The binder covers a stretch of β-strands on primosomal replication protein N from a Gammaproteobacteria bacterium, together with the loops beside them. This surface mixes exposed isoleucines with several arginines and a protruding tyrosine.

Target sequence: MAPGPRGVDQRAEDPQCNELVLTGQLLKPAEIRTTPAGIPIARFVLVHRSRRREAGQMREVECRMSVIASGEALTAGIAGWSPGTRLQVKGFLSRAGYRAPDMRVELHALNIQQR

The starting design is a 94-residue minibinder: GGPAPGYPELKDFDFIPYRGLLVVIVYYEDPNADDDDEYDWDPYPFEFDGTPESAEILRKELYRLFGDPDAADEVVEIAIEVVREALEEARRAQ

No binding was measured, and every structure and outcome here comes from a model's predictions. Each trial makes substitutions in the best design so far, called the reference, and is compared with it.

## Trial 1

Q: What do F15->Y, F46->M and E47->D do to the starting design?

A: Predicted affinity rises, and all three are carried forward. The shorter D47, on strand 3, keeps its hydrogen bonds to target T35 and the A37 backbone, and now rests against T35 instead of P36. Y15 still lies against target Y98, and M46 remains peripheral. Binder V23 gains contact with target T35, while binder D36 loses target K28. A snugger fit around T35 may explain the gain.

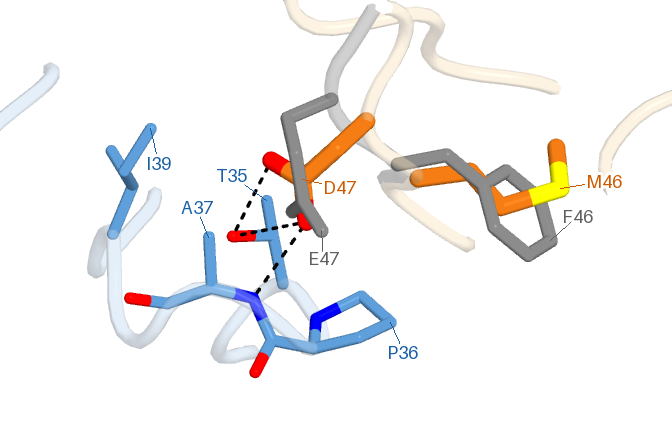
E47->D and F46->M near target T35, P36 and A37, with old side chains gray, new ones orange and target residues blue. Dashes in these pictures mark polar contacts in a single prediction; the text goes by what most predictions agree on, which may be fewer bonds.

## Trial 2

Q: How does the new reference respond to D14->N and P43->F?

A: The pair is predicted to boost binding, and both join the reference. On strand 1, D14 sits near the like charge of target E106, whereas neutral N14 hydrogen-bonds to the backbone of target R95 and A96. On strand 3, proline only grazes the target, but F43 spreads across its E31, R33, I41 and R43. Charge relief and added packing could both contribute.

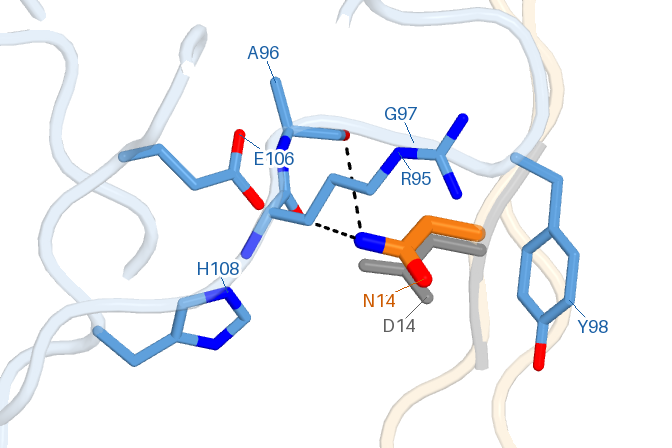
D14->N beside target R95, A96, G97 and E106.

## Trial 3

Q: What follows from Y15->I, D37->W and F43->V?

A: Predicted affinity falls sharply. The binder shifts, and W37 trades a salt bridge to target K28 for broad packing. I15 still meets target Y98, but V43 no longer reaches target E31 or R43, and binder N14 and W41 each lose a hydrogen bond to the target. The bulky tryptophan may gain its contacts at the expense of the original fit.

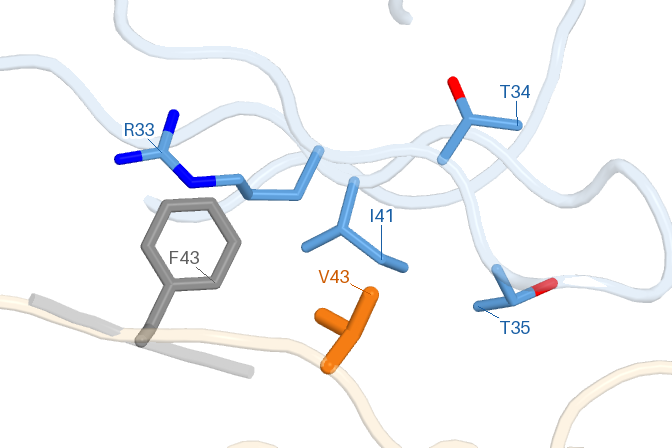
F43->V near target R33, T35 and I41, with the old binder laid onto the new pose.

## Trial 4

Q: How does strand 1 take D12->F, F13->L and Y15->W?

A: The calculation strongly disfavors them. D12 hydrogen-bonds to the backbone of target Y98, R99 and A100 and forms a salt bridge with target R104, none of which phenylalanine can do with its ring. L13 keeps its backbone bond to target Y98 but loses R99, while W15 stays against Y98. The missing polar network is a likely cause.

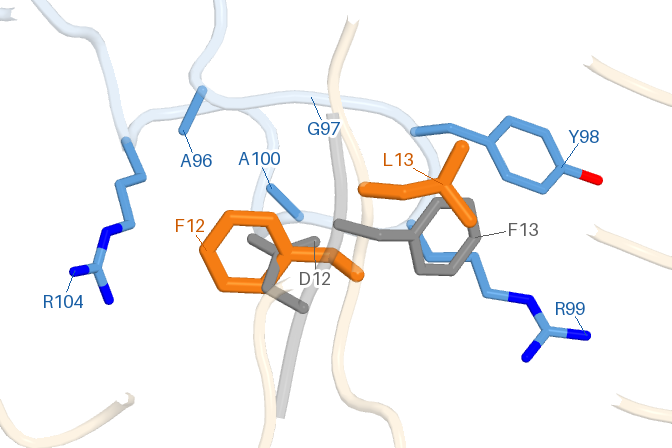
D12->F and F13->L beside target Y98, R99, A100 and R104.

## Trial 5

Q: What about K11->Y with D37->Q?

A: This is a far poorer predicted binder, and the model cannot place it with confidence. In the reference, K11 only brushes target R99, and the loop residue D37 pairs with target K28. Neutral glutamine would give up that salt bridge, but without a reliable structure the cause remains open.

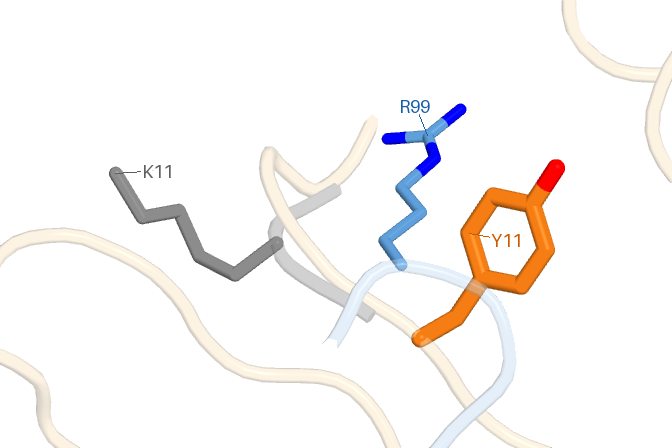
K11->Y near target R99, with the variant laid onto the earlier design's pose.

## Trial 6

Q: What happens with the loop substitutions D30->P and Y39->D?

A: Predicted affinity is essentially unchanged, so the reference stays. Position 30 makes no lasting contact either way. D39 gives up most of the tyrosine's contact with target V45, while binder E38 gains a salt bridge to target R104, so loss and gain may cancel.

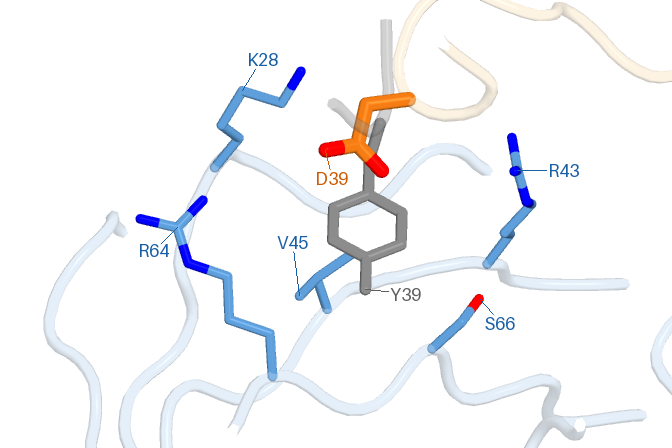
Y39->D near target K28, R43 and V45.

## Trial 7

Q: What do E38->P, D40->N and D42->P do in the same loop?

A: Predicted affinity increases, and all three enter the reference. E38 hardly engages the target, whereas P38 leans on target R104 and accepts a backbone hydrogen bond from target R43. N40 adds a hydrogen bond to target K28. P42 sacrifices a salt bridge with target R33 but removes a like charge near target E31. The prolines may also steady the loop.

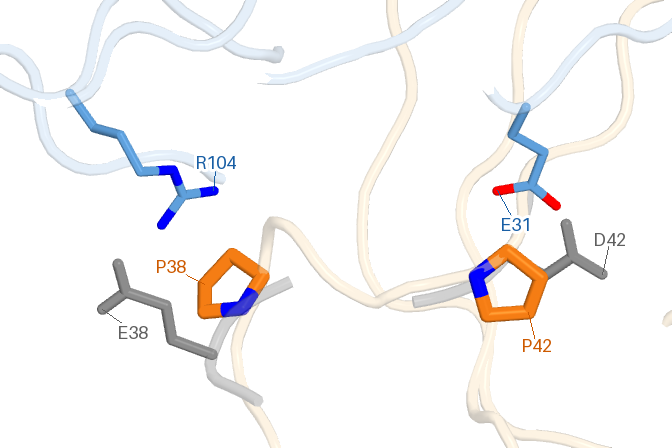
E38->P and D42->P with target R104 and E31, the old binder laid onto the new pose.

## Trial 8

Q: How do F13->E, Y15->W and P42->T fare?

A: They are predicted to diminish binding greatly. The binder moves, and none of the new residues holds a contact. Positions 13 and 15 both leave target Y98, and binder L10 and D12 lose contacts with target R99. Since W15 still reaches Y98 in trial 4, replacing the F13 ring with a charge is the likelier culprit.

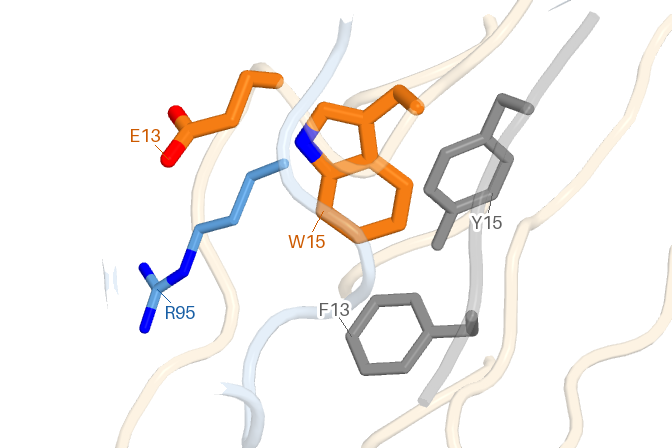
F13->E and Y15->W with target R95, the old binder laid onto the new pose.

## Trial 9

Q: What comes of Y18->L, V23->Y and E74->Y?

A: Predicted affinity drops steeply. Y18, on strand 1, covers target I39, S70 and G71, but leucine reaches only S70. On strand 2, Y23 keeps valine's partners. On helix 2, Y74 loses the salt bridge to target R99, which also slips away from binder L10 and F13. Two separate patches thus appear to weaken.

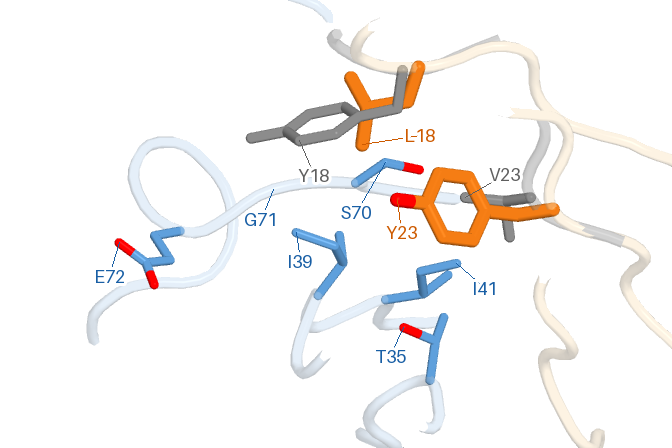
Y18->L and V23->Y near target T35, I39, I41, S70 and G71.

## Trial 10

Q: Where do K11->R, Y15->N and L21->F lead?

A: The variant is disfavored by the calculation. R11 remains marginal, and F21, on strand 2, makes fuller contact with target I39 than leucine does. N15 replaces packing against target Y98 with a hydrogen bond, which may be poor compensation for the lost ring.

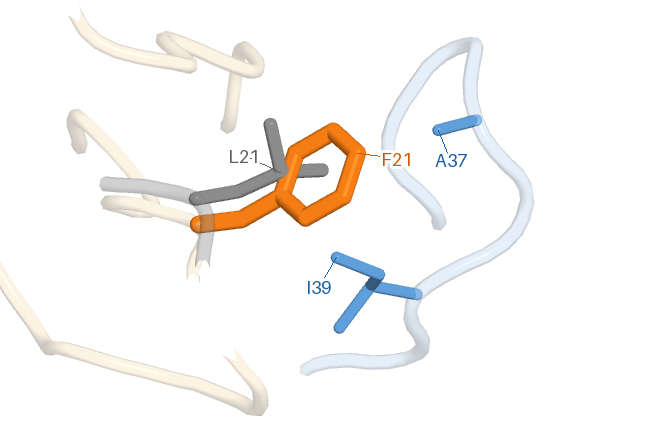
L21->F beside target A37 and I39.

## Trial 11

Q: What is the effect of Y18->W, Y39->F and F43->D?

A: Predicted affinity decreases. W18 and F39 preserve the tyrosines' packing, but binder positions 38 and 39 lose their backbone bonds to target R43. D43 forms salt bridges with target R33 and R43 while giving up E31 and I41. Charge pairing on an exposed surface may not repay the lost packing and hydrogen bonds.

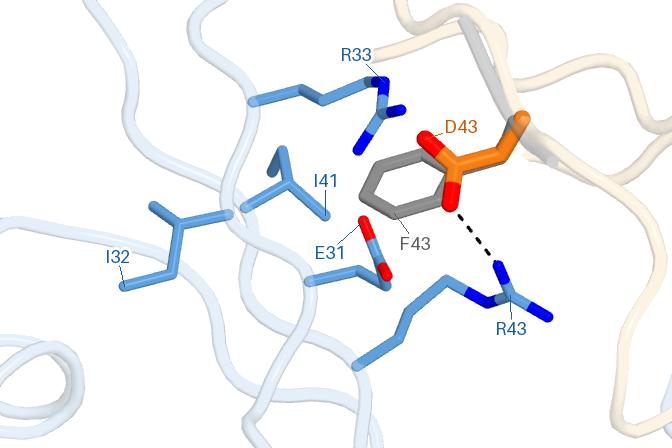
F43->D among target E31, R33, I41 and R43.

## Trial 12

Q: How does the design respond to Y18->V, Y27->Q and P42->R?

A: Predicted affinity plunges, and no dependable binding arrangement emerges. In the reference, Y18 covers the patch around target I39, Y27 on strand 2 rests against target R43, and P42 skims target E31. Removing two aromatic rings could be responsible, though no trustworthy contacts are available to show it.

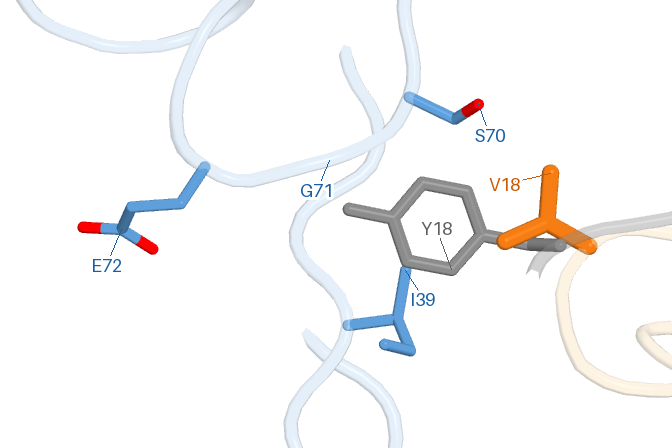
Y18->V near target I39, S70 and G71.

## Trial 13

Q: What do F43->V, D47->A and I78->E bring?

A: They make a much poorer predicted binder. V43 exchanges the ring's broad packing for a backbone bond to target E31. A47 cannot maintain the hydrogen bonds to target T35 and A37, and binder V23 also loses T35. On helix 2, E78 still touches target Y98 but puts a charge against its ring. Strand 3 seems to lose its hold at two points.

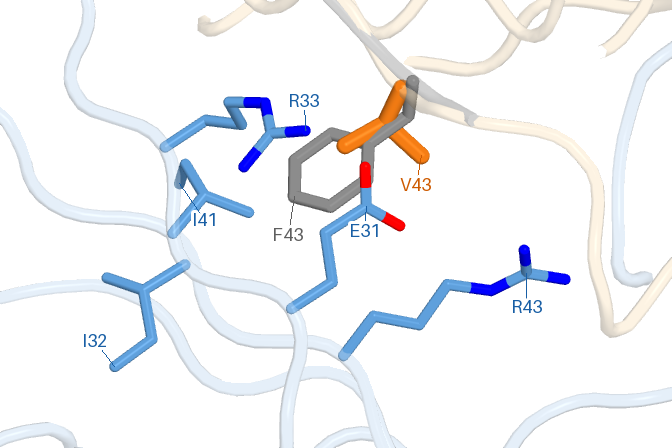
F43->V near target E31, R33, I41 and R43.

## Trial 14

Q: What happens with D12->E, F13->L and P42->G?

A: These are strongly disfavored by the calculation. E12 keeps the charge but loses aspartate's hydrogen bonds and its salt bridge to target R104, suggesting that length matters here. L13 loses target R99 and its backbone bond to Y98, and binder N14 lets go of the target's R95 and A96 backbone. G42 is as peripheral as the proline.

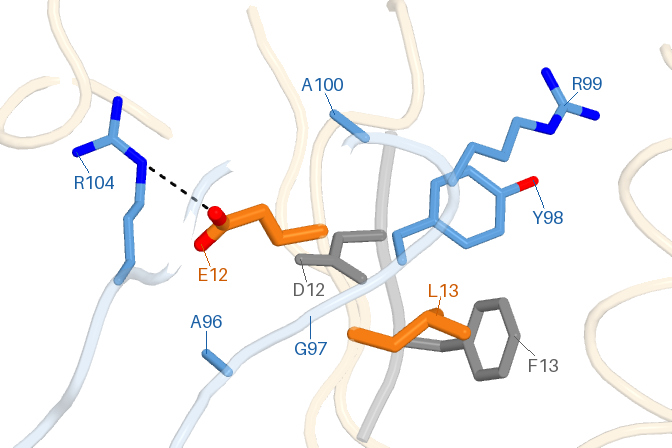
D12->E and F13->L beside target G97, Y98, R99 and R104.

## Trial 15

Q: How do V23->T, P38->K and Y39->K compare with the reference?

A: Predicted affinity falls. The more polar T23 keeps target I41 but loses T35 and I39. Neither lysine settles on the target, so the loop forfeits its packing at target V45, S66 and R104, and binder N40 releases target K28. Positive charges plausibly sit badly near these basic residues.

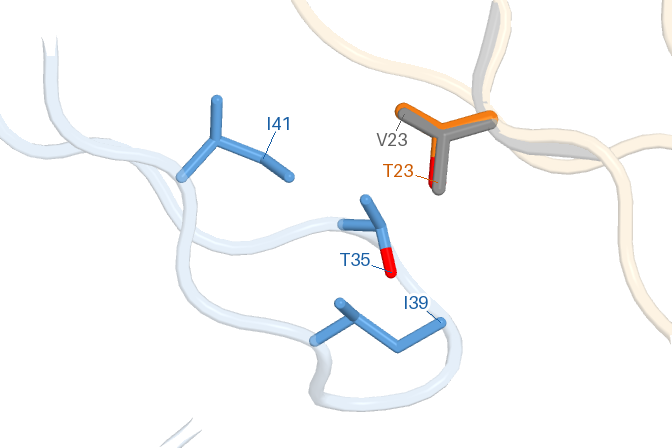
V23->T beside target T35, I39 and I41.

## Trial 16

Q: What results from D12->Q, Y15->H and Y39->W?

A: The combination is predicted to diminish binding. Q12 keeps backbone partners at target Y98 and R99 but loses the A100 hydrogen bond and the R104 salt bridge. H15 still meets target Y98, while W39 keeps target V45 but loses S66 and R43. Binder N14 and P38 also shed hydrogen bonds, so several small losses may add up.

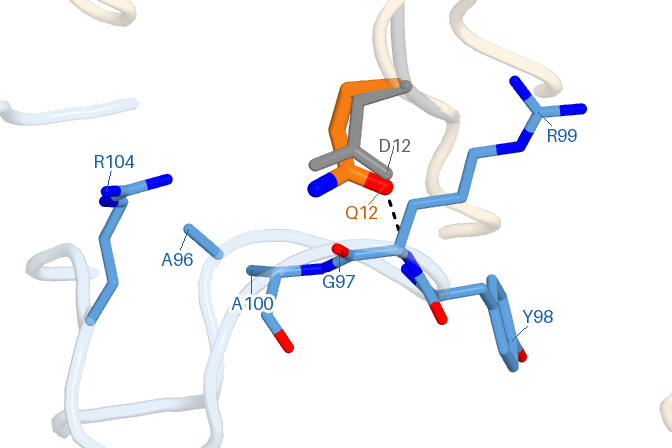
D12->Q near target Y98, R99, A100 and R104.

## Trial 17

Q: What about F13->A with D47->P?

A: Predicted affinity decreases greatly. A13 retains the backbone bond to target Y98 but has no ring to lay against Y98 and R99. P47 touches target P36 and A37 but lacks aspartate's hydrogen bonds. Backbone pairing and simple contact appear insufficient to replace these two side chains.

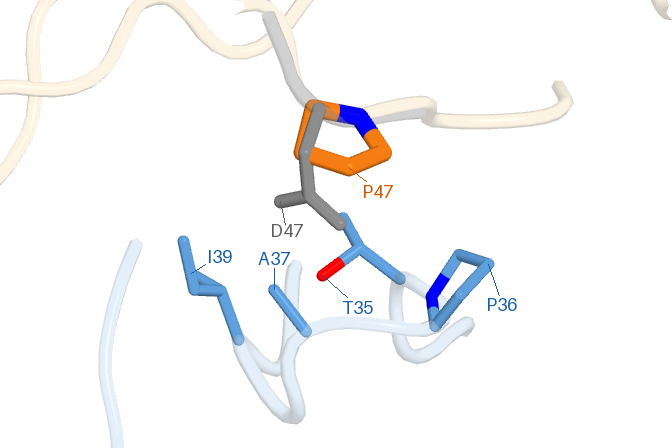
D47->P beside target T35, P36 and A37.

## Trial 18

Q: What do V23->P, Y39->F and F43->K do?

A: The calculation disfavors them heavily. P23 loses target I41, F39 leaves target V45 and S66, and K43 finds no partner, perhaps repelled by target R33 and R43. Binder positions 38, 39 and 41 all lose their backbone bonds to target R43. Proline, lacking a backbone NH, may also disturb strand 2.

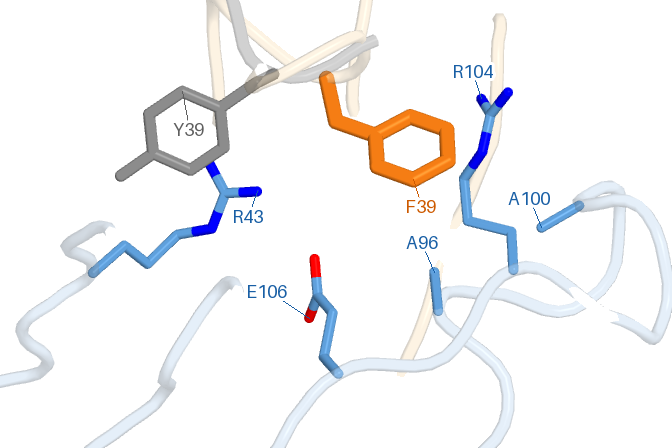
Y39->F with target R43, R104 and E106, the old binder laid onto the new pose.

## What the predictions favor

The best design comes from trial 7 and carries F15->Y, F46->M, E47->D, D14->N, P43->F, E38->P, D40->N and D42->P. It is a far better predicted binder than the start, with a confidently modelled interface.

Final sequence: GGPAPGYPELKDFNYIPYRGLLVVIVYYEDPNADDDDPYNWPFYPMDFDGTPESAEILRKELYRLFGDPDAADEVVEIAIEVVREALEEARRAQ

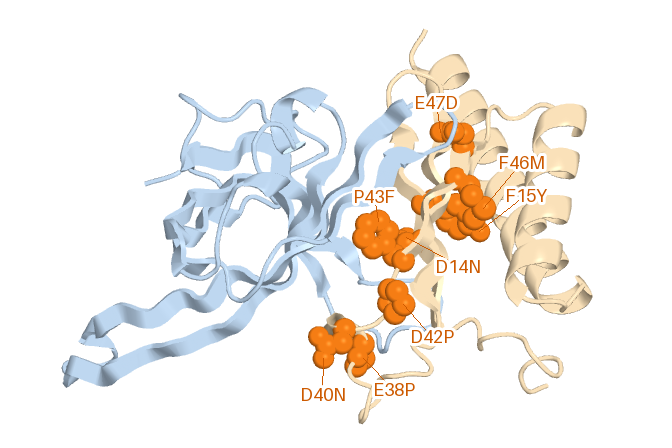
The final complex, with the target pale blue, the binder pale orange and side chains that differ from the start as orange spheres.

Because substitutions always come in groups, each position's preference is an inference. Around target Y98 and R99, the predictions favor a short acid at binder position 12, aromatic rings at 13 and 15, and a neutral amide at 14, supported by E74 and I78. Over target I39 and I41, they favor a large ring at binder position 18 and a compact nonpolar residue at 23. Strand 3 does best with phenylalanine at 43 and aspartate at 47, the latter bonding to target T35 and A37. The binder loop from 38 to 42 is favored with less negative charge and with its backbone bonded to target R43.

The predictions argue against lengthening or neutralizing binder D12, shrinking the rings at 13, 18 or 43, removing the hydrogen bonds at 47, and placing lysines at 38, 39 or 43, where they face the target's basic residues.